# Fitting a nanobody to the helical face of a phage tail assembly chaperone

A surface that mixes hydrocarbon with charge poses a chemical problem: a binder must cover the nonpolar groups without stranding their polar neighbours away from water. The target here, a phage tail assembly chaperone from Stutzerimonas, offers such a site, largely helical, with leucines and aromatic rings set among arginines and acidic residues.

Target sequence: MTTKKAAIDKPFNLADFFTVPVAQAGKPLPLKKPDGTETEYHLMVLGVDAPAARQALLAVQRLFRDERNDKMTDDEKQAIAERASLQYRTALVAGWNLPIEFNKEAVGDLLTNNPGLSLEIEQFSGDRTRFFASTLAA

Starting nanobody: QVQLVETGGGLVQPGGSLRLSCTASGFAFRVFDMTWYRQAPGKQRELVAVIEAIDGSTNYTDSVRGRFTISRDNTKNMVYLQMNSLKPEDTAVYYCNVRWGTSWGQGTQVTVSS

Predicted starting complex, target first:
């Protein structure tokens, strides 16, 4: 079989190499119950190439720099690091299909009370291979 | 909790090379400047290298500039230190950390001797 079939079926499109529009639209990250049970729910997570994700990083960096101080105790430095981490990861969540209205306070509560999901949001957003391969779970 | 695990140390002859690795967990790795420190016997822990989160800019203490290279992989939550042209003065336990962090790993021993 010749290779011409691929050329006929899929003409070249420069936009196939763009990452920014897809990253900004976000991709679904499926939610699982703590016991691993799959659900029909997902968060819409921005990719790191998204302008909004870049702005979130810049915003956290400005806050973090303004609040860091050599005189702070170890506990105070840890608390600022945890706050910055939560703020950044919350900003990466752009929506969801939950049966409640999307709101950032609820995202913050979810991530605070589900540290594994909090980590996964950042990892999903930053793993370009996984992120761009992702499709709707259900 | 913040956890840092350093690996890649060893015994090497002067002029040799080593690559140190650091696995970081317990925080949003992408938002933090990361650092390597070292502590020689009987001395205070000193900063060796910094890599900034925002743009990947690097800075080095003068004694290692041009010989050491810090890098990071935000996908794997890892920081690296490529150490070339090693000298006996580089002998120390090497630690990674967030730039302002207070949680320390066990470090990794680097020994440079003939």
């Amino acid at each position: 079989m010749t290779t011409k079939k691929a050329a006929i079926d899929k003409p070249f499109n420069l936009a196939d190499f763009f990452t920014v529009p897809v990253a900004q639209a976000g991709k679904p990250l499926p939610l699982k119950k703590p016991d691993g049970t799959e659900t029909e729910y997902h968060l819409m997570v921005l990719g790191v190439d998204a302008p909004a994700a870049r702005q979130a990083l810049l915003a956290v960096q400005r806050l973090f720099r303004d609040e860091r101080n050599d005189k702070m105790t170890d506990d105070e430095k840890q608390a600022i690091a945890e706050r910055a981490s939560l703020q950044y990861r919350t900003a990466l969540v752009a929506g969801w299909n939950l049966p409640i209205e999307f709101n950032k306070e609820a995202v913050g509560d979810l991530l605070t009370n589900n540290p594994g999901l909090s980590l996964e949001i950042e990892q999903f957003s930053g793993d370009r291979t996984r992120f761009f391969a992702s499709t709707l779970a259900a | 909790q913040v956890q840092l695990v350093e690996t890649g140390g060893g015994l090497v002859q002067p002029g040799g090379s080593l690559r140190l690795s650091c696995t970081a967990s317990g925080f949003a790795f992408r938002v933090f400047d990361m650092t390597w420190y070292r502590q020689a016997p009987g001395k205070q822990r000193e900063l060796v290298a910094v890599i900034e989160a925002i743009d990947g800019s690097t800075n080095y203490t003068d004694s290692v500039r041009g010989r050491f290279t810090i890098s990071r992989d935000n996908t794997k939550n890892m920081v690296y230190l490529q150490m070339n042209s090693l000298k006996p003065e580089d002998t120390a336990v090497y630690y990674c950390n967030v730039r302002w962090g207070t949680s320390w790993g066990q470090g990794t021993q680097v020994t440079v001797s003939s």

Numbering is sequential along each chain and follows no antibody scheme. The structures and binding effects described here are all computed predictions, not experimental observations. Each trial modifies the baseline, the best design up to that point, and is compared with it.

## Trial 1: I54->F

With I54->F in CDR2, predicted binding is greatly reduced. The isoleucine lies against target L58 and Q61, whereas the variant cannot be placed with confidence. A rigid ring may be too bulky for this patch of helix.

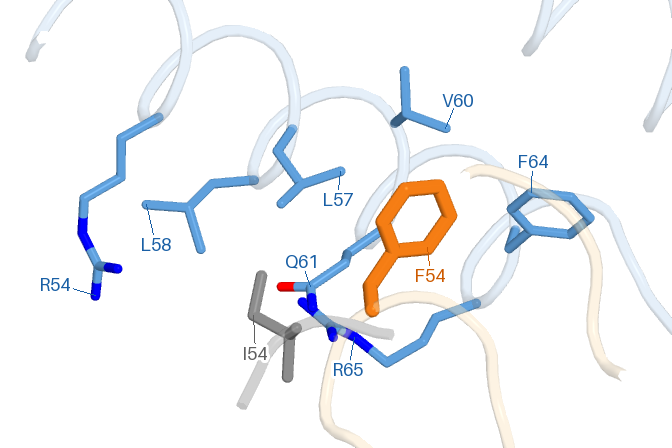
I54->F, with the old side chain gray, the new one orange, and target residues including L58 and Q61 blue. Each close-up shows one of several predicted models, with close polar atoms joined by dashes; the discussion ignores those that don't recur across predictions.

## Trial 2: A28->D and T102->L

Combining A28->D in CDR1 with T102->L in CDR3 is predicted to be very harmful. In the baseline, A28 nestles against target S85 and R89, and T102 touches target D74. No reliable complex emerges for the variant. Either a partly buried carboxylate or a leucine beside an acid could be costly, and this trial cannot separate them.

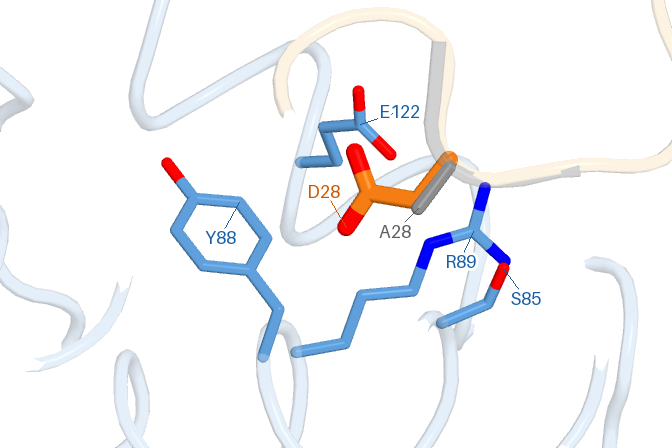
A28->D overlaid on the baseline pose, near target S85, Y88 and R89.

## Trial 3: V31->T

The CDR1 variant V31->T is predicted to bind much more weakly. Valine sits among target L57, V60 and Y88, with a backbone hydrogen bond to Q61. Threonine has nearly the same shape, yet leaves the binding mode uncertain, which suggests that this nonpolar pocket cannot satisfy a hydroxyl.

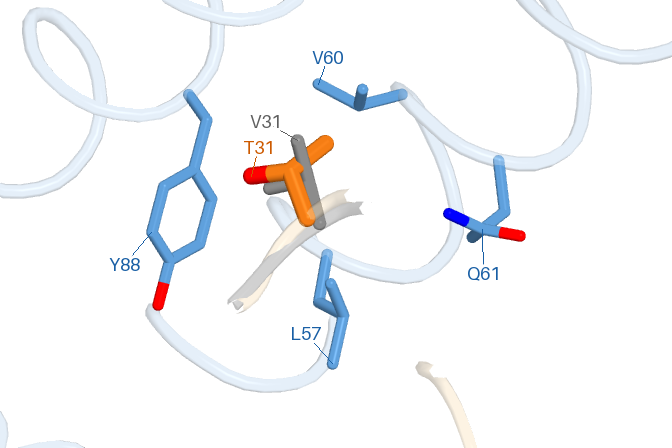
V31->T superimposed on the baseline pose, with target L57, V60, Q61 and Y88.

## Trial 4: A28->L

A28->L, made alone, is far inferior by the score. Alanine holds CDR1 close to target S85 and R89, with a backbone hydrogen bond to S85. The leucine variant has no dependable placement, probably because the larger side chain prevents that close approach.

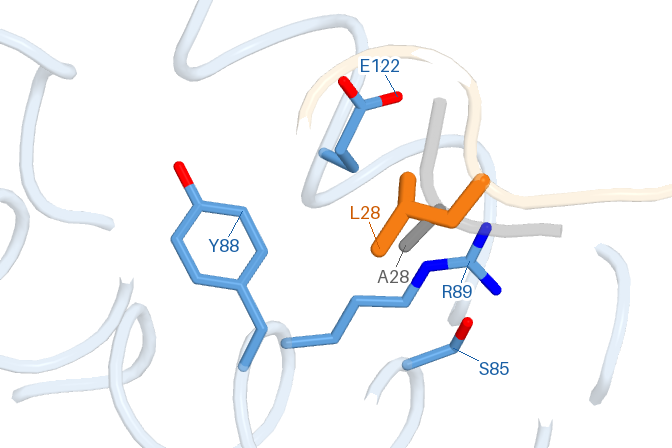
A28->L beside target S85, Y88, R89 and E122.

## Trial 5: D33->W

Predicted binding is sharply reduced by D33->W in CDR1. The aspartate only grazes target Q61, and the variant docks without confidence, so the contacts do not explain the loss. The indole might disturb the loop's shape.

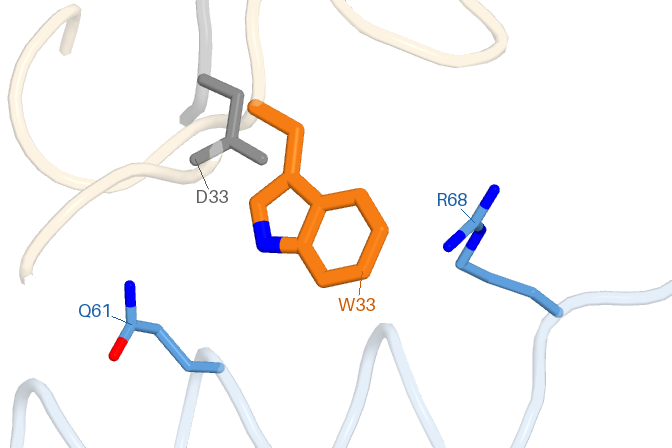
D33->W with target Q61 and R68.

## Trial 6: E52->W

The CDR2 substitution E52->W is predicted to be strongly harmful. Glutamate forms a salt bridge with target R65, and with tryptophan no convincing arrangement is found. Charge and bulk change together, so the missing salt bridge need not be the cause.

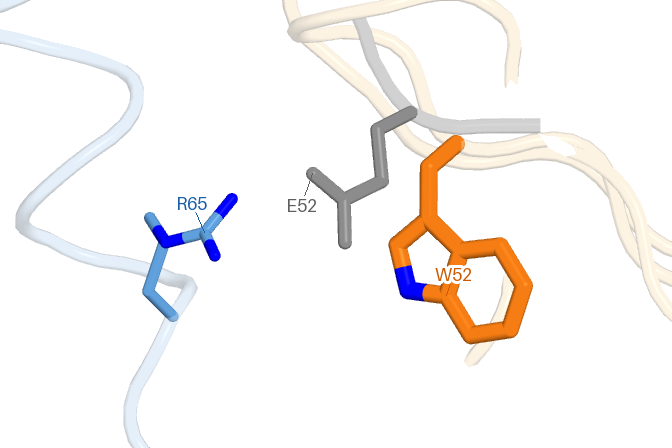
E52->W next to target R65.

## Trial 7: F29->N

With F29->N in CDR1, the nanobody is predicted to bind far worse. F29 engages target E122 through a backbone hydrogen bond, which asparagine could in principle keep, but the complex becomes ill defined. Perhaps the ring supports the loop from within the nanobody.

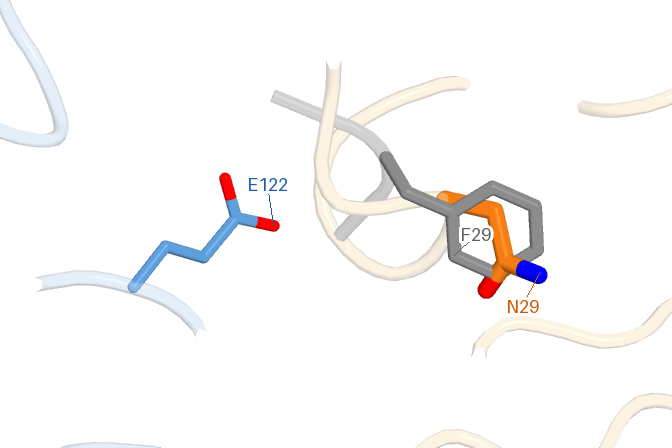
F29->N laid onto the baseline pose, near target E122.

## Trial 8: A28->V

A28->V is inferior by the score, though less severely than leucine. Alanine's snug fit against target S85 and R89 again gives way to an uncertain placement. The order of alanine, valine and leucine suggests a size limit, which the aspartate result also fits.

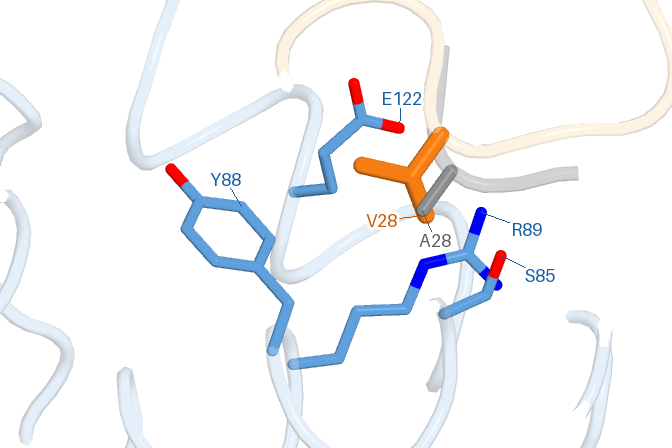
A28->V alongside target S85, Y88 and R89.

## Trial 9: F29->I

For F29->I, predicted binding is greatly reduced. The model is too uncertain to say whether the backbone bond to target E122 survives. Since a polar and an aliphatic replacement both fare badly, the loop may need the shape of phenylalanine as well as its hydrophobicity.

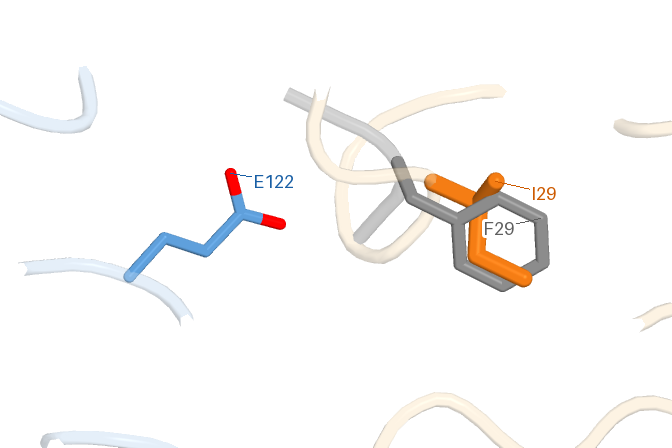
F29->I overlaid on the baseline pose, with target E122.

## Trial 10: E52->R

The charge reversal E52->R is predicted to be helpful, and it becomes the baseline in place of the starting design. The salt bridge to target R65 is replaced by two neighbouring positive charges, while binder R30 gains contact with target L57.

The local contacts do not explain the gain, but they show that the salt bridge is dispensable. Glutamate and arginine are both flexible and readily hydrated, so tryptophan's problem may be its rigid, nonpolar bulk.

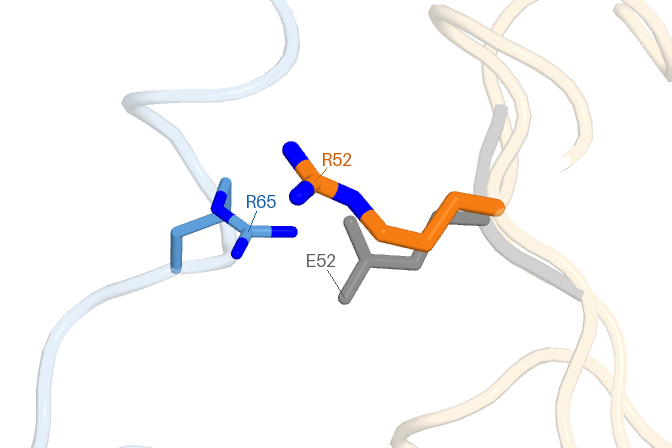
E52->R beside target R65.

## Trial 11: F32->Y

A nanobody carrying F32->Y in CDR1 is predicted to bind much more weakly. Phenylalanine rests against target F64 and A81, and adding a hydroxyl leaves no trustworthy pose. The ring tip likely has neither room nor a partner for a polar group.

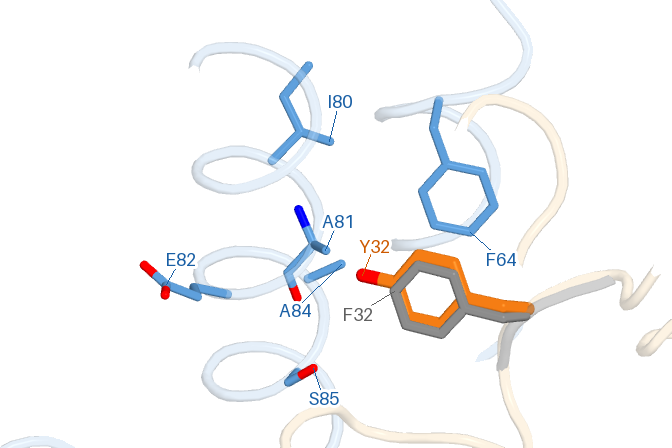
F32->Y superimposed on the baseline pose, among target F64, I80, A81 and A84.

## Trial 12: V31->I and W100->I

With V31->I in CDR1 and W100->I in CDR3, predicted binding is improved, and both join R52 in the baseline. I31 keeps valine's contacts with target L57, V60, Y88 and Q61, and also reaches F64 and A84. Its extra carbon appears to fill the pocket more completely.

I100 still leans on target F64 but lacks the backbone hydrogen bond that W100 makes to K77 in the preceding baseline. Among other shifts, binder I54 gains a backbone hydrogen bond to target R54, and binder R30 leaves target L57. This trial alone cannot divide the credit between the substitutions.

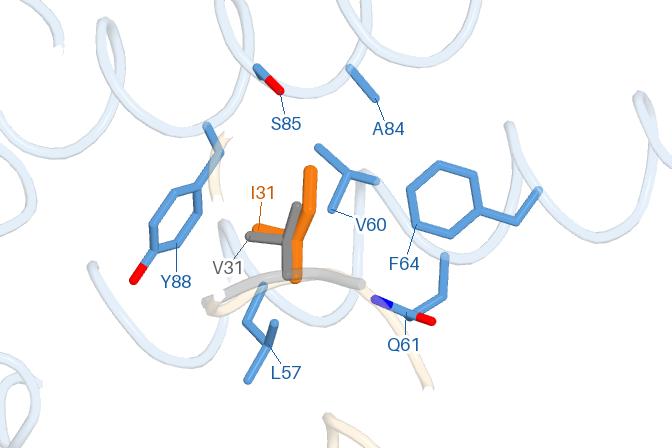
V31->I surrounded by target L57, V60, F64, A84 and Y88.

## Trial 13: F32->P and I100->Q

Together, F32->P and I100->Q are far inferior by the score. Both original side chains cover target F64, with F32 also meeting A81, and the variant finds no well-defined position. Proline removes a ring and constrains the backbone, while glutamine brings an amide to a nonpolar contact. Either or both could be responsible.

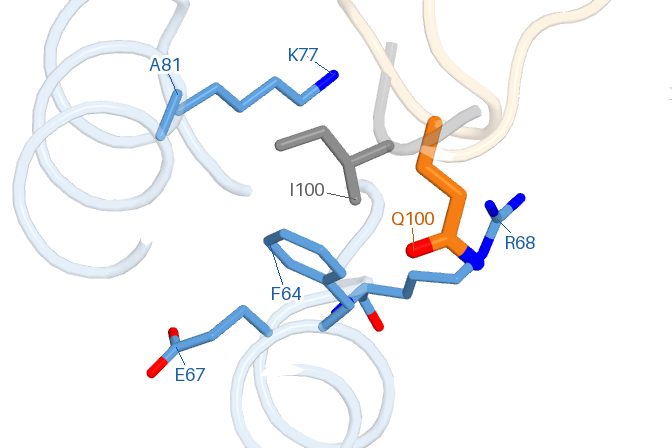
I100->Q laid onto the baseline pose, near target F64, R68 and K77.

## Trial 14: I31->Y

I31->Y is predicted to be very harmful. Isoleucine fits the hollow lined by target L57, V60, F64, A84 and Y88, whereas tyrosine yields no reliable fit. Taken with threonine, this suggests a pocket suited to a medium-sized, purely aliphatic group.

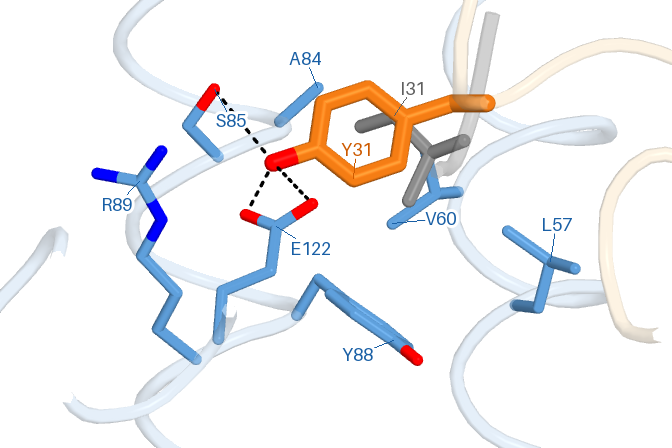
I31->Y with target L57, V60, A84 and Y88.

## Trial 15: S103->R

Predicted binding is essentially unchanged by S103->R in CDR3, so the baseline keeps serine. The serine just brushes target D74, while arginine reaches D75 to form a salt bridge. Binder I54 meanwhile loses contact with target Q61. The ion pair may add little because water competes for both charges.

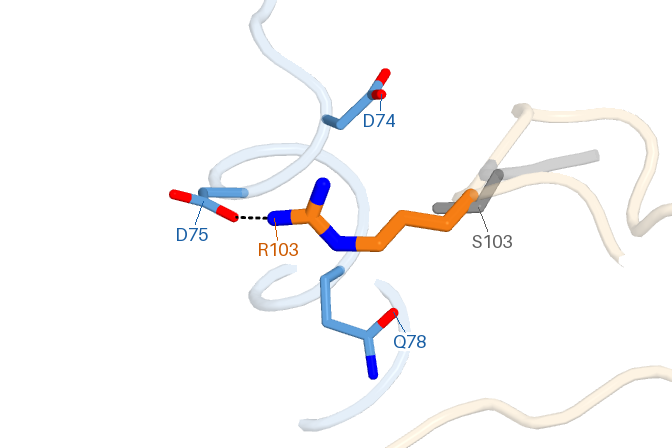
S103->R near target D74, D75 and Q78.

## Trial 16: I100->W

The reversion I100->W is predicted to be harmless but no real help, and isoleucine stays. Tryptophan extends the contact from target F64 to E67, R68, M72 and I80. Binder T102 gains a hydrogen bond and packing with target Q78, while binder V2 and I54 lose their packing against target Q78 and Q61, respectively.

A broader footprint thus brings no net benefit. Because the two residues at position 100 perform about equally, the gain in trial 12 most likely comes from V31->I.

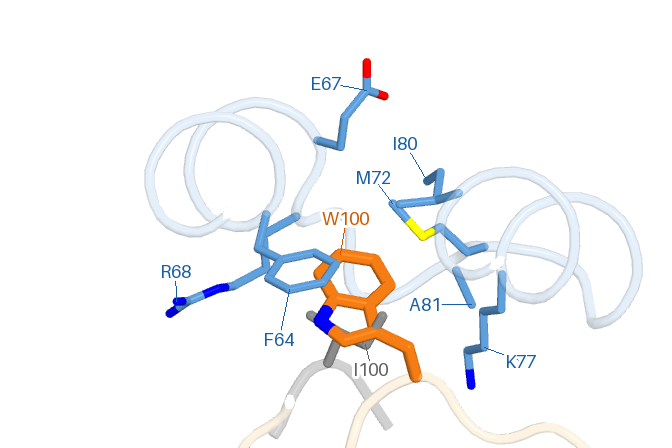
I100->W among target F64, E67, R68, M72 and I80.

## Trial 17: F27->I

With F27->I in CDR1, the nanobody is predicted to bind more tightly, and the substitution is kept. Both residues make a backbone hydrogen bond to target R89. The new contact lies elsewhere, in a backbone hydrogen bond between binder framework residue Q1 and target E82. The smaller side chain may let the nanobody's N terminus settle nearer the helix.

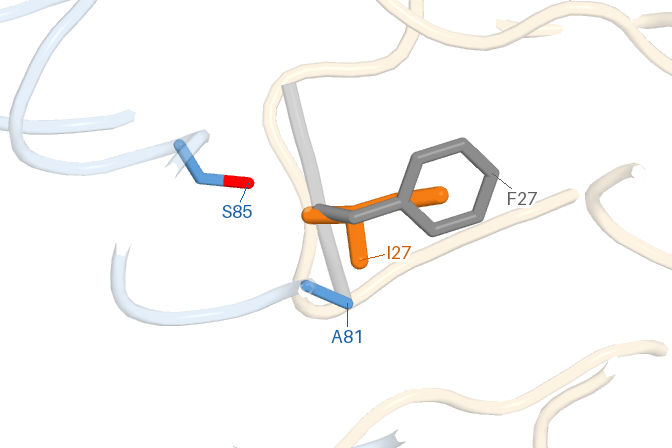
F27->I beside target A81 and S85.

## The resulting design

The best design carries F27->I, V31->I, E52->R and W100->I. It is predicted to bind far better than the starting nanobody, and its interface is modelled with confidence.

Final sequence: QVQLVETGGGLVQPGGSLRLSCTASGIAFRIFDMTWYRQAPGKQRELVAVIRAIDGSTNYTDSVRGRFTISRDNTKNMVYLQMNSLKPEDTAVYYCNVRIGTSWGQGTQVTVSS

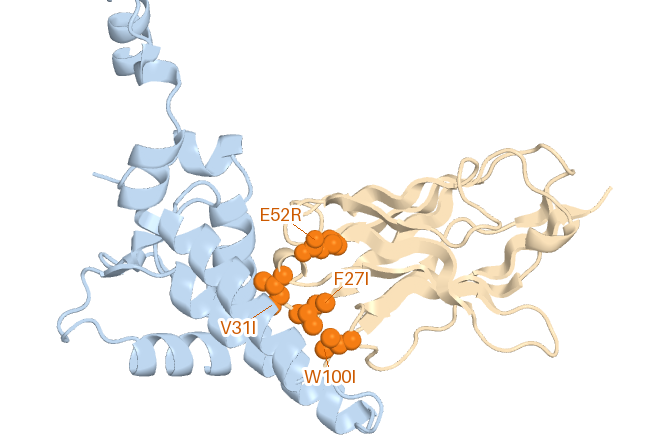
The whole final complex, with the target pale blue, the binder pale orange, and side chains that differ from the start as orange spheres.

## What this target wants from a binder

The predictions favor an interface carried by CDR1, with backbone hydrogen bonds from binder positions 27 to 31 to target R89, S85, E122 and Q61. They favor isoleucine at 27, a small alanine at 28, phenylalanine at 29 and 32, and isoleucine at 31 to fill the nonpolar pocket. Binder R30, never varied, lies against target V48 and Y88.

Around this core, binder position 54 suits isoleucine against target L57 and L58, and position 100 accepts isoleucine or tryptophan over target F64. Arginine is preferred at 52, for reasons the contacts leave open.

The predictions argue against extra bulk at 28, hydroxyl groups at 31 or 32, removing the ring at 29, and placing large aromatics at 33, 52 or 54. Salt bridges are a poor guide here, and predicted binding follows the close fit of nonpolar side chains more consistently.